# Reading an antibody interface on ribosomal protein eL38

The surface this antibody covers on eL38, a protein of the eukaryotic large ribosomal subunit, consists mainly of two helices and the loops that follow them. Leucine and isoleucine side chains lie there among positively charged lysines and arginines.

Target sequence: MMHPQKFVQSRPFSPLARGTWSSRTSNKMPRKIEEIKDFLLTARRKDAKSVKIKKNKDNVKFKVRCSRYLYTLVITDKEKAEKLKQSLPPGLAVKELK

Starting antibody Fv: VH: QVQLQESGAGLVKPSETLSLTCGVAGGSISGVLLSWIRQPPGKGLEWIGEIINPIYQKYNPSLKSRVTISVDTSKSQFSLKLSSVTAADTAVYYCARHEERDTGSTSMLYWGQGTLVTVSS VL: DIQMTQSPSILSASVGDRVTITCRASQSIGSKLAWYQQKPGKAPTLVIYDASSLQSGVPSRFSGTESGTEFTLTISSLQPDDFATYYCQQSYTSPLTFGQGTKLEIK

Structure prediction before any mutation:
């Protein structure tokens, strides 16, 4: 069962686990989002700039660029991925890779 | 500016379905976190559920089997259906639209004025 | 589910008083807490978001703080317009839950 979005890196510096990376370098580190709701809310932030979508053999990756971090959601269900694309906020730049 | 207004029948018979619609003016309804909240007379607020159309819906587990929230983008409306109602479902019903923050949190910034629904024989 | 427990349930105070309302979460919710003001017959209105951020248009006499799982709403100098019921609400996880409310009434 998926846990609440506390895992989401919604607060500055909350993803700084000892020994993984520091705040000086974290602006460019990928941040994994596990819940569709959390990704959609991240994509609606005023500092969200663009979304890149990459379709792989076994999944589809959505990456939203915000001012500090790049947030990634991985969807394995291709039908869910298409619905997610339709749920992105209007006016957000969307680029499909491949 | 975003404005919300609830509409629907104010009287519903027990065992029937409560049905409300929220009109949203002055802002997009697509990709937006939208909620229904209720407040029994003289009591506190209870979250019913939320939707980000078309992929995400979540309902209060206490109501989950009886609740459906849906969006009609062409009419700029979202709706609540609550089946098999009893007197315990008598409440003022509110629709709300969340504001997303740079921190990744949300808060219900925009509320409708509320509509009383009474469940009575 | 995350329980939000407010105290006190009723608070009597006079214009000019400094008042504090407390809300405790049953588990960690980070800063994902909002405070709402509700007057009789009206919808709630947002006062504080993210535990301590003042909503635009809300008087600066309102402030919020957090310490662990305990959150406070403070009104530094109570005005007649501030007599209302106040609710805290967590947005950390579904179901979203409210405190039971604090009625702030004139002494």
């Amino acid at each position: 069962m998926m846990h609440p979005q506390k895992f989401v890196q919604s607060r500055p510096f909350s993803p700084l686990a000892r020994g993984t990376w520091s705040s000086r370098t974290s602006n460019k580190m990928p941040r994994k989002i596990e819940e569709i709701k959390d990704f959609l809310l991240t994509a609606r932030r005023k500092d969200a700039k663009s979304v890149k979508i990459k379709k792989n053999k076994d999944n589809v990756k959505f990456k939203v660029r915000c001012s500090r971090y790049l947030y990634t959601l991985v969807i394995t269900d291709k039908e869910k991925a298409e619905k997610l694309k339709q749920s992105l906020p209007p006016g957000l730049a969307v680029k499909e890779l491949k | 500016q975003v404005q919300l207004q609830e509409s629907g029948a104010g009287l519903v018979k027990p065992s029937e379905t409560l049905s409300l619609t929220c009109g949203v003016a002055g802002g997009s309804i697509s990709g937006v976190l939208l909620s229904w909240i209720r407040q029994p007379p003289g009591k506190g607020l209870e979250w019913i559920g939320e939707i980000i159309n078309p992929i995400y819906q979540k309902y209060n587990p206490s109501l989950k089997s009886r609740v459906t929230i849906s969006v009609d983008t062409s009419k700029s409306q979202f709706s609540l259906k609550l089946s098999s109602v009893t007197a315990a479902d008598t409440a003022v019903y509110y629709c709300a639209r969340h504001e997303e923050r740079d921190t990744g949190s949300t808060s219900m910034l925009y509320w409708g004025q509320g509509t009383l629904v009474t469940v009575s024989s | 589910d995350i329980q939000m427990t407010q105290s006190p349930s009723i608070l009597s105070a006079s214009v000019g008083d400094r008042v504090t309302i407390t809300c405790r979460a049953s588990q960690s919710i980070g800063s994902k807490l909002a405070w709402y003001q509700q007057k009789p017959g009206k919808a709630p209105t947002l006062v504080i978001y993210d535990a301590s951020s003042l909503q635009s248009g809300v008087p600066s006499r309102f402030s919020g703080t957090e310490s662990g799982t305990e959150f406070t709403l403070t009104i530094s100098s109570l005005q007649p317009d501030d007599f209302a019921t106040y609710y805290c609400q967590q947005s950390y996880t579904s179901p979203l839950t409210f405190g039971q409310g604090t009625k702030l009434e004139i002494k």

HC and LC mark the antibody's heavy and light chains, each numbered sequentially. At the start, CDR-H2 spans both target helices, while CDR-H1 and CDR-H3 gather around target L41 and R44. Each mutant is built from the current lead, the best design so far, and compared with it. All structures and binding effects are computed, not measured, and may be mistaken.

## 1. HC I55R

Q: If we make HC I55R, do we lose affinity?

A: Yes, predicted affinity falls sharply. In CDR-H2, HC I55 nestles against target I36, K80, K83 and L84 and makes a backbone hydrogen bond to target S87. With arginine, no reliable binding arrangement emerges. A long, positive side chain probably suits neither the greasy patch nor its flanking lysines. The swap is dropped.

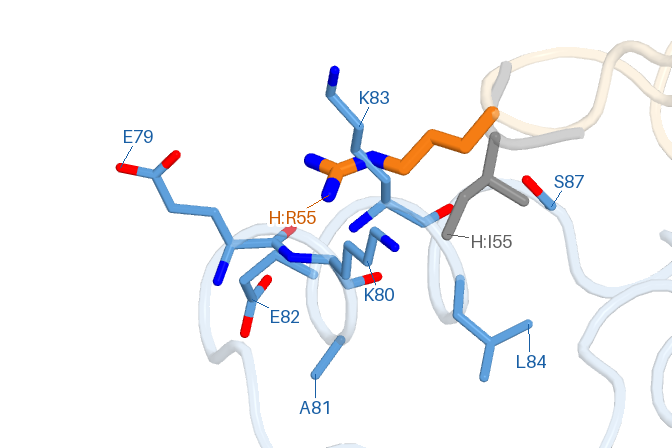
HC I55R overlaid on the earlier pose near target K80, K83 and L84, with the old side chain gray, the new one orange and target residues blue. Here and below, any dashes link polar atoms that lie close in one sampled model; the text counts only contacts that most of the models share.

## 2. HC P54Q and HC Y56E

Q: Do HC P54Q and HC Y56E compromise binding?

A: Yes, modelled binding is badly compromised. HC 54 trades packing against target Q86 and S87 for a backbone hydrogen bond to target K83. HC 56 stops resting on target K37 and hydrogen-bonds to the backbone of target I36.

The antibody shifts, gaining a salt bridge from HC K58 to target E35 but losing CDR-H1 packing against target L41 and R44. The new polar contacts apparently cannot replace the lost packing. Neither swap is kept.

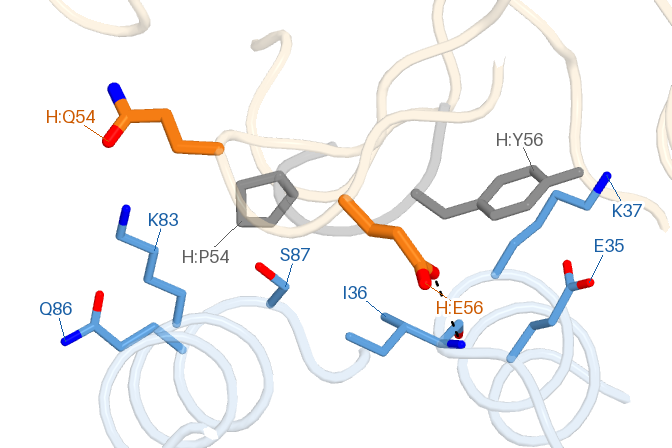
HC P54Q and HC Y56E beside target I36, K37, K83, Q86 and S87.

## 3. HC I55R and LC Y92H

Q: Does the antibody bind better with HC I55R and LC Y92H?

A: No, it is predicted to bind far worse. The current lead sets HC I55 between the helices and LC Y92 against target K6, but this mutant cannot be placed with confidence. Since HC I55R did similar damage alone, it is the likely cause. The pair is dropped.

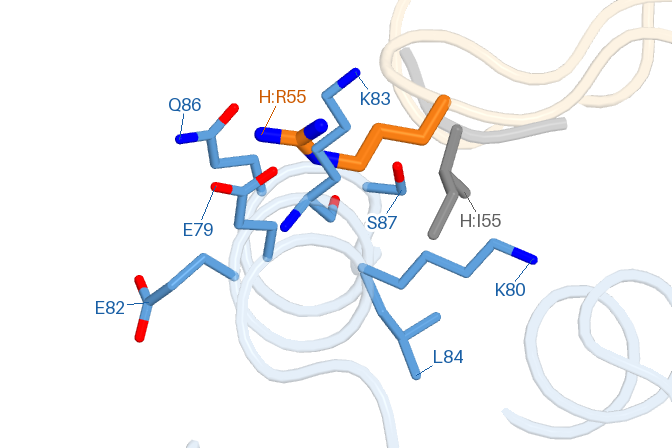
HC I55R overlaid on the earlier pose near target K80, K83, L84 and S87.

## 4. HC T103S

Q: Is HC T103S affinity-enhancing, affinity-reducing or neutral?

A: Neutral, by prediction. The pose shifts, but neither threonine nor serine at this CDR-H3 position holds a steady contact with the target, so the missing methyl group probably matters little. The current lead stays.

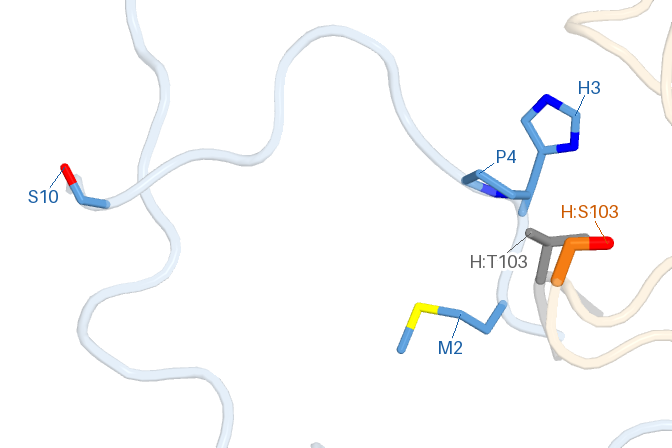
HC T103S with target M2, H3, P4 and S10.

## 5. HC P54R and HC T103Q

Q: Do HC P54R and HC T103Q cost us anything in binding?

A: No cost; computed binding holds. HC 54 lets go of target Q86 and S87, while the previously free HC 103 grazes target M2. As the pose shifts, hydrogen bonds to target R44 and S87 rearrange, and HC I52 meets target K37.

The proline looks replaceable, which casts suspicion on HC Y56E in mutant 2 without proving it responsible. Neither swap is carried forward.

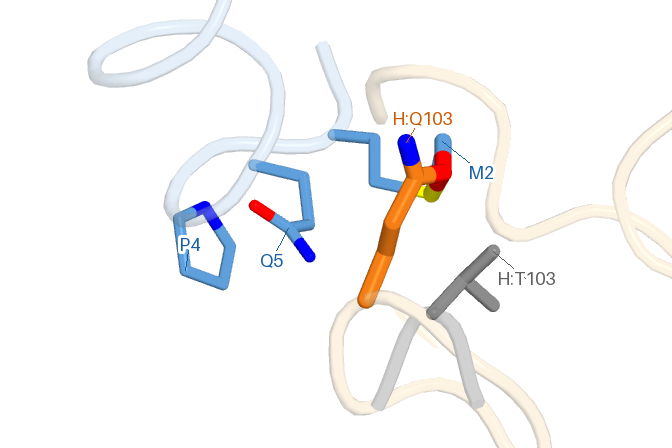
HC T103Q near target M2, P4 and Q5, with the earlier antibody overlaid on the new pose.

## 6. HC I52F and HC Y56K

Q: What effect do HC I52F and HC Y56K have on affinity?

A: Predicted affinity decreases steeply. HC I52 and HC Y56 lie against target L40 and K37 respectively, and after the swaps no dependable complex is found. Phenylalanine may be too bulky, or lysine a poor substitute for the aromatic ring, but this pair cannot separate the two. Both are dropped.

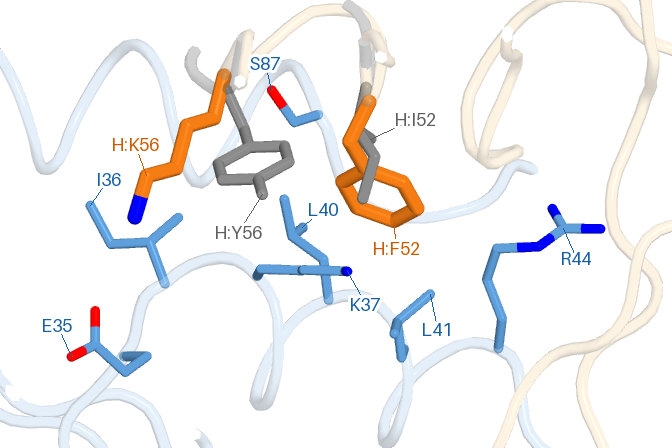
HC I52F and HC Y56K overlaid on the earlier pose near target K37 and L40.

## 7. LC Y92H

Q: If we make LC Y92H alone, do we lose affinity?

A: No, predicted affinity is kept. The CDR-L3 tyrosine leans on target K6, outside the main helical site, whereas histidine finds no lasting partner. That contact seems dispensable, which again points to HC I55R in mutant 3. The current lead is unchanged.

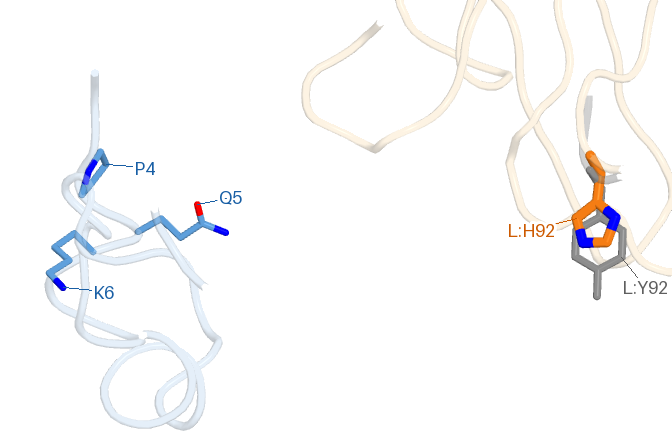
LC Y92H beside target P4, Q5 and K6.

## 8. LC Y92V

Q: Does LC Y92V compromise binding?

A: No, modelled binding is intact. Valine also gives up the contact with target K6, so an aromatic ring appears unnecessary here. With nothing gained, the tyrosine stays.

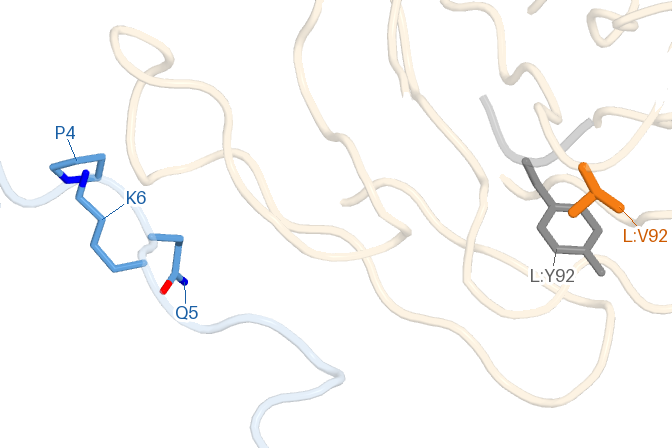
LC Y92V beside target P4, Q5 and K6.

## 9. HC S30R

Q: Does the antibody bind better with HC S30R?

A: Yes, it is predicted to bind better. The CDR-H1 serine only brushes target R44 and P90. Arginine lies against target P90, hydrogen-bonds to the backbone of target L88 and makes a backbone hydrogen bond to target R44. The pose shifts, and target R44 loses its hydrogen bond with HC G31 and its packing with HC V32.

Adding positive charge against a basic target may seem odd. However, the end of a helix exposes backbone carbonyls, and arginine's ability to reach them probably explains the gain. HC S30R joins the current lead.

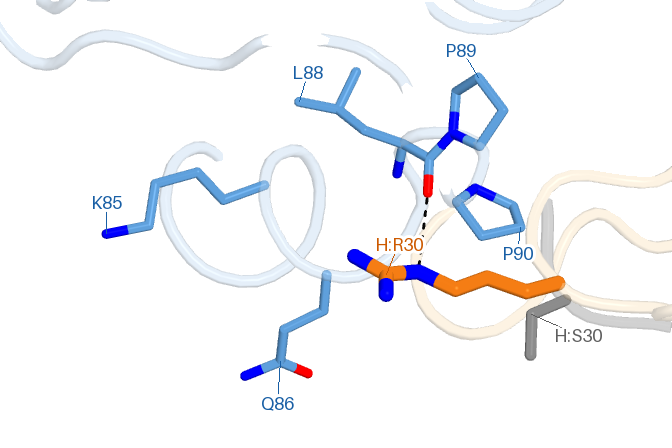
HC S30R with target Q86, L88, P89 and P90.

## 10. HC E50D

Q: Is HC E50D affinity-enhancing, affinity-reducing or neutral?

A: Affinity-reducing, in the prediction. Both acids form a salt bridge from CDR-H2 to target K37, so the contacts alone do not explain the loss. Aspartate is one carbon shorter and may make that bridge with poorer geometry. Glutamate stays.

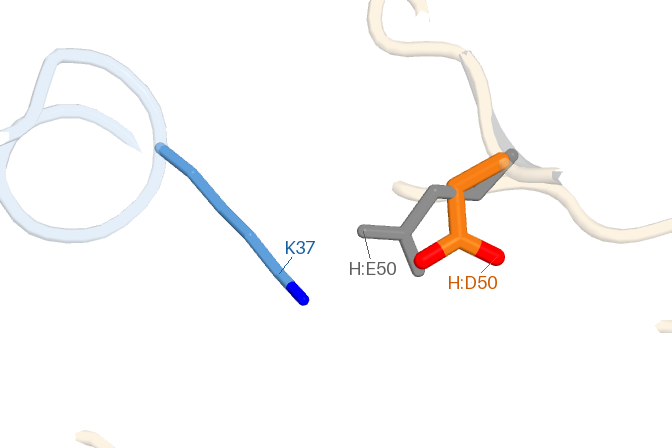
HC E50D and target K37, with the earlier antibody overlaid on the new pose.

## 11. HC E100V

Q: Does HC E100V cost us anything in binding?

A: No, it gains predicted binding. The CDR-H3 glutamate sits against target L41 and R44 and forms a salt bridge with the latter. Valine gives up the bridge, keeps both packing contacts and adds target R45.

An exposed salt bridge can be worth little, because both charges must shed water to form it. A nonpolar side chain may better suit the leucine and the arginines' hydrocarbon stems. HC E100V is carried forward.

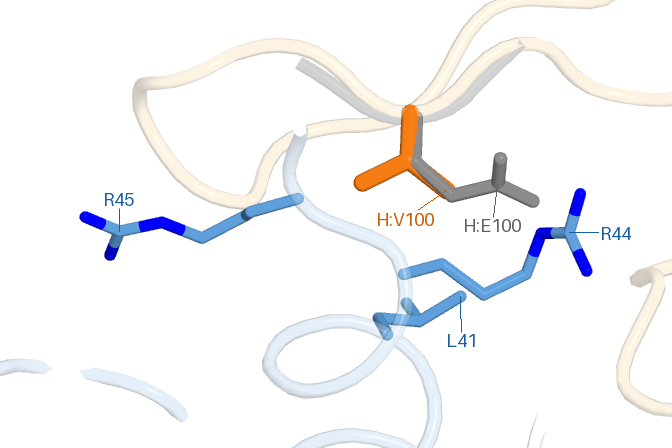
HC E100V near target L41, R44 and R45, with the earlier antibody overlaid on the new pose.

## 12. HC G31L and LC Y92P

Q: How do HC G31L and LC Y92P affect affinity?

A: Computed affinity decreases greatly. HC G31 only skims the target, while leucine presses on target S87 and makes a backbone hydrogen bond to target R44. LC 92, which has no steady contact in the current lead, now engages target K37 and L41.

Despite these additions, the antibody shifts and HC R30 loses its hold on target R44, L88 and P90. That loss may outweigh the new contacts, though neither swap can be blamed individually. Both are dropped.

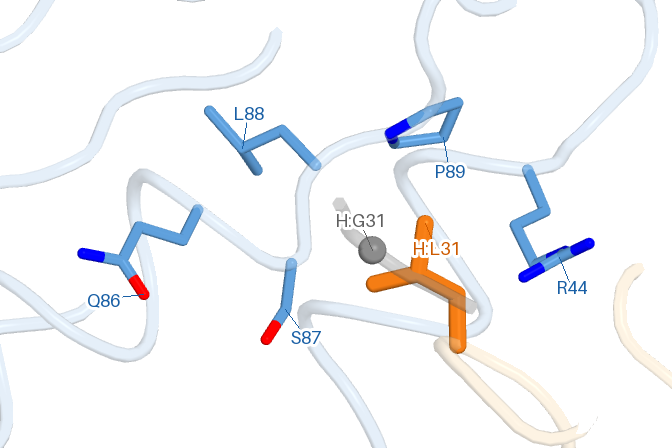
HC G31L beside target R44, S87, L88 and P89.

## 13. HC Y56R

Q: If we make HC Y56R, do we lose affinity?

A: Yes, predicted affinity falls a long way. Tyrosine rests against target K37, and the arginine mutant yields no trustworthy pose. Charge repulsion could contribute, but the mutants carrying glutamate and lysine here both fare badly too, albeit with partner swaps. The common thread is probably the loss of the ring's packing. Tyrosine stays.

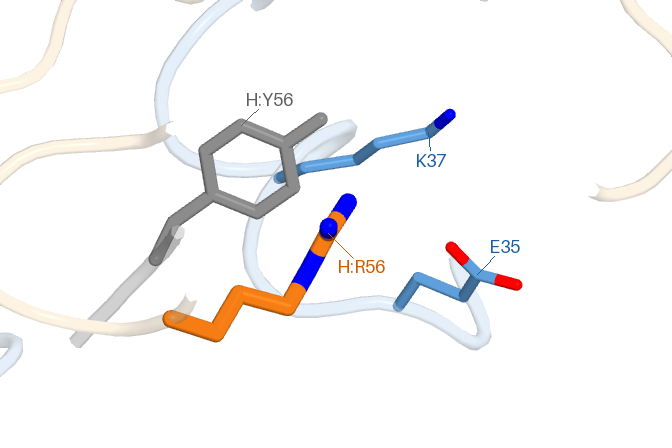
HC Y56R with target E35 and K37.

## 14. HC I55V and HC T106A

Q: Do HC I55V and HC T106A compromise binding?

A: They don't; they are predicted to strengthen it. HC V55 keeps isoleucine's contacts with target I36, K83 and L84 and its backbone hydrogen bond to target S87, while trading packing against target K80 for S87. In CDR-H3, HC A106 touches target L41 as threonine did.

Smaller nonpolar side chains may let the surfaces settle together more comfortably, but the credit belongs to the pair. Both enter the current lead.

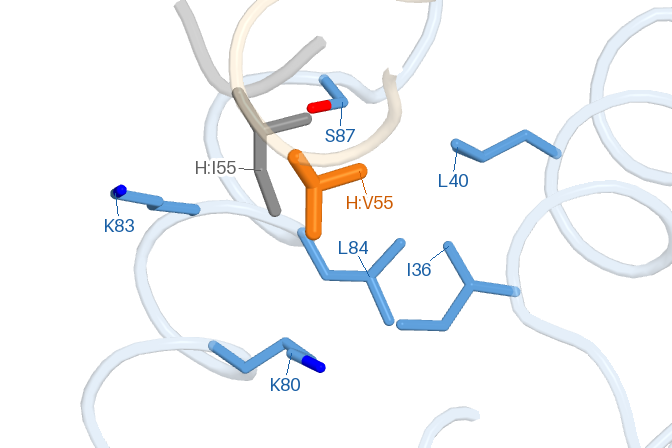
HC I55V among target I36, K80, K83, L84 and S87.

## 15. HC V32T

Q: Does the antibody bind better with HC V32T?

A: No, expected binding is about the same. Valine and threonine have similar shapes, and at this CDR-H1 position each makes only glancing contact with target R44. The swap is not kept.

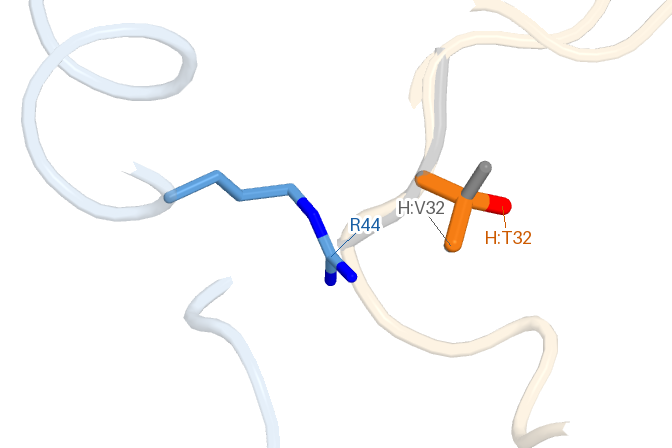
HC V32T beside target R44.

## What eL38 wants from a binder

The best design overall is mutant 14, carrying HC S30R, I55V, E100V and T106A. It is predicted to bind far better than the start, with a confidently modelled interface.

Final sequence: VH: QVQLQESGAGLVKPSETLSLTCGVAGGSIRGVLLSWIRQPPGKGLEWIGEIINPVYQKYNPSLKSRVTISVDTSKSQFSLKLSSVTAADTAVYYCARHEVRDTGSASMLYWGQGTLVTVSS VL: DIQMTQSPSILSASVGDRVTITCRASQSIGSKLAWYQQKPGKAPTLVIYDASSLQSGVPSRFSGTESGTEFTLTISSLQPDDFATYYCQQSYTSPLTFGQGTKLEIK

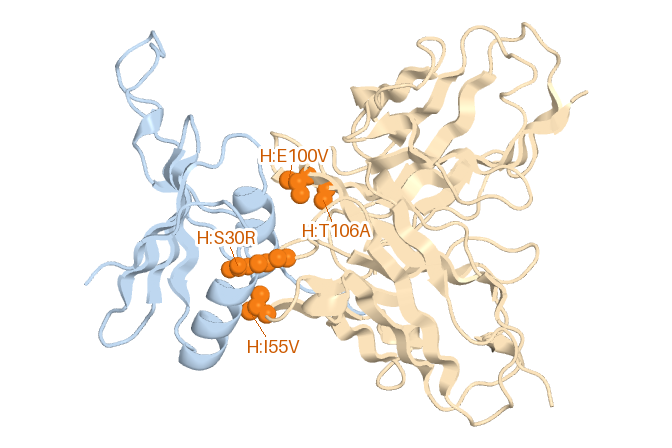
The whole final complex, with the target pale blue, the antibody pale orange and the side chains that differ from the start as orange spheres.

The predictions favor a heavy-chain interface with compact nonpolar side chains at its center. That means valine at HC 55 between target I36 and L84, and valine at HC 100 against target L41, R44 and R45. HC L33 and A106 also cover target L41, and HC I52 covers target L40.

Around that center, they favor arginine at HC 30 to reach target L88 and P90, with tyrosine at HC 56 and glutamate at HC 50 to hold target K37. HC 32, HC 103 and LC 92 tolerate the single swaps tried, without benefit.

They argue against arginine at HC 55, charged replacements for HC Y56 and a shorter acid at HC 50. Bulkier residues at HC 31 or HC 52 and proline at LC 92 are also suspect, though each appears only in a pair. Extra contacts seem a poor bargain when they pull HC R30 off the target.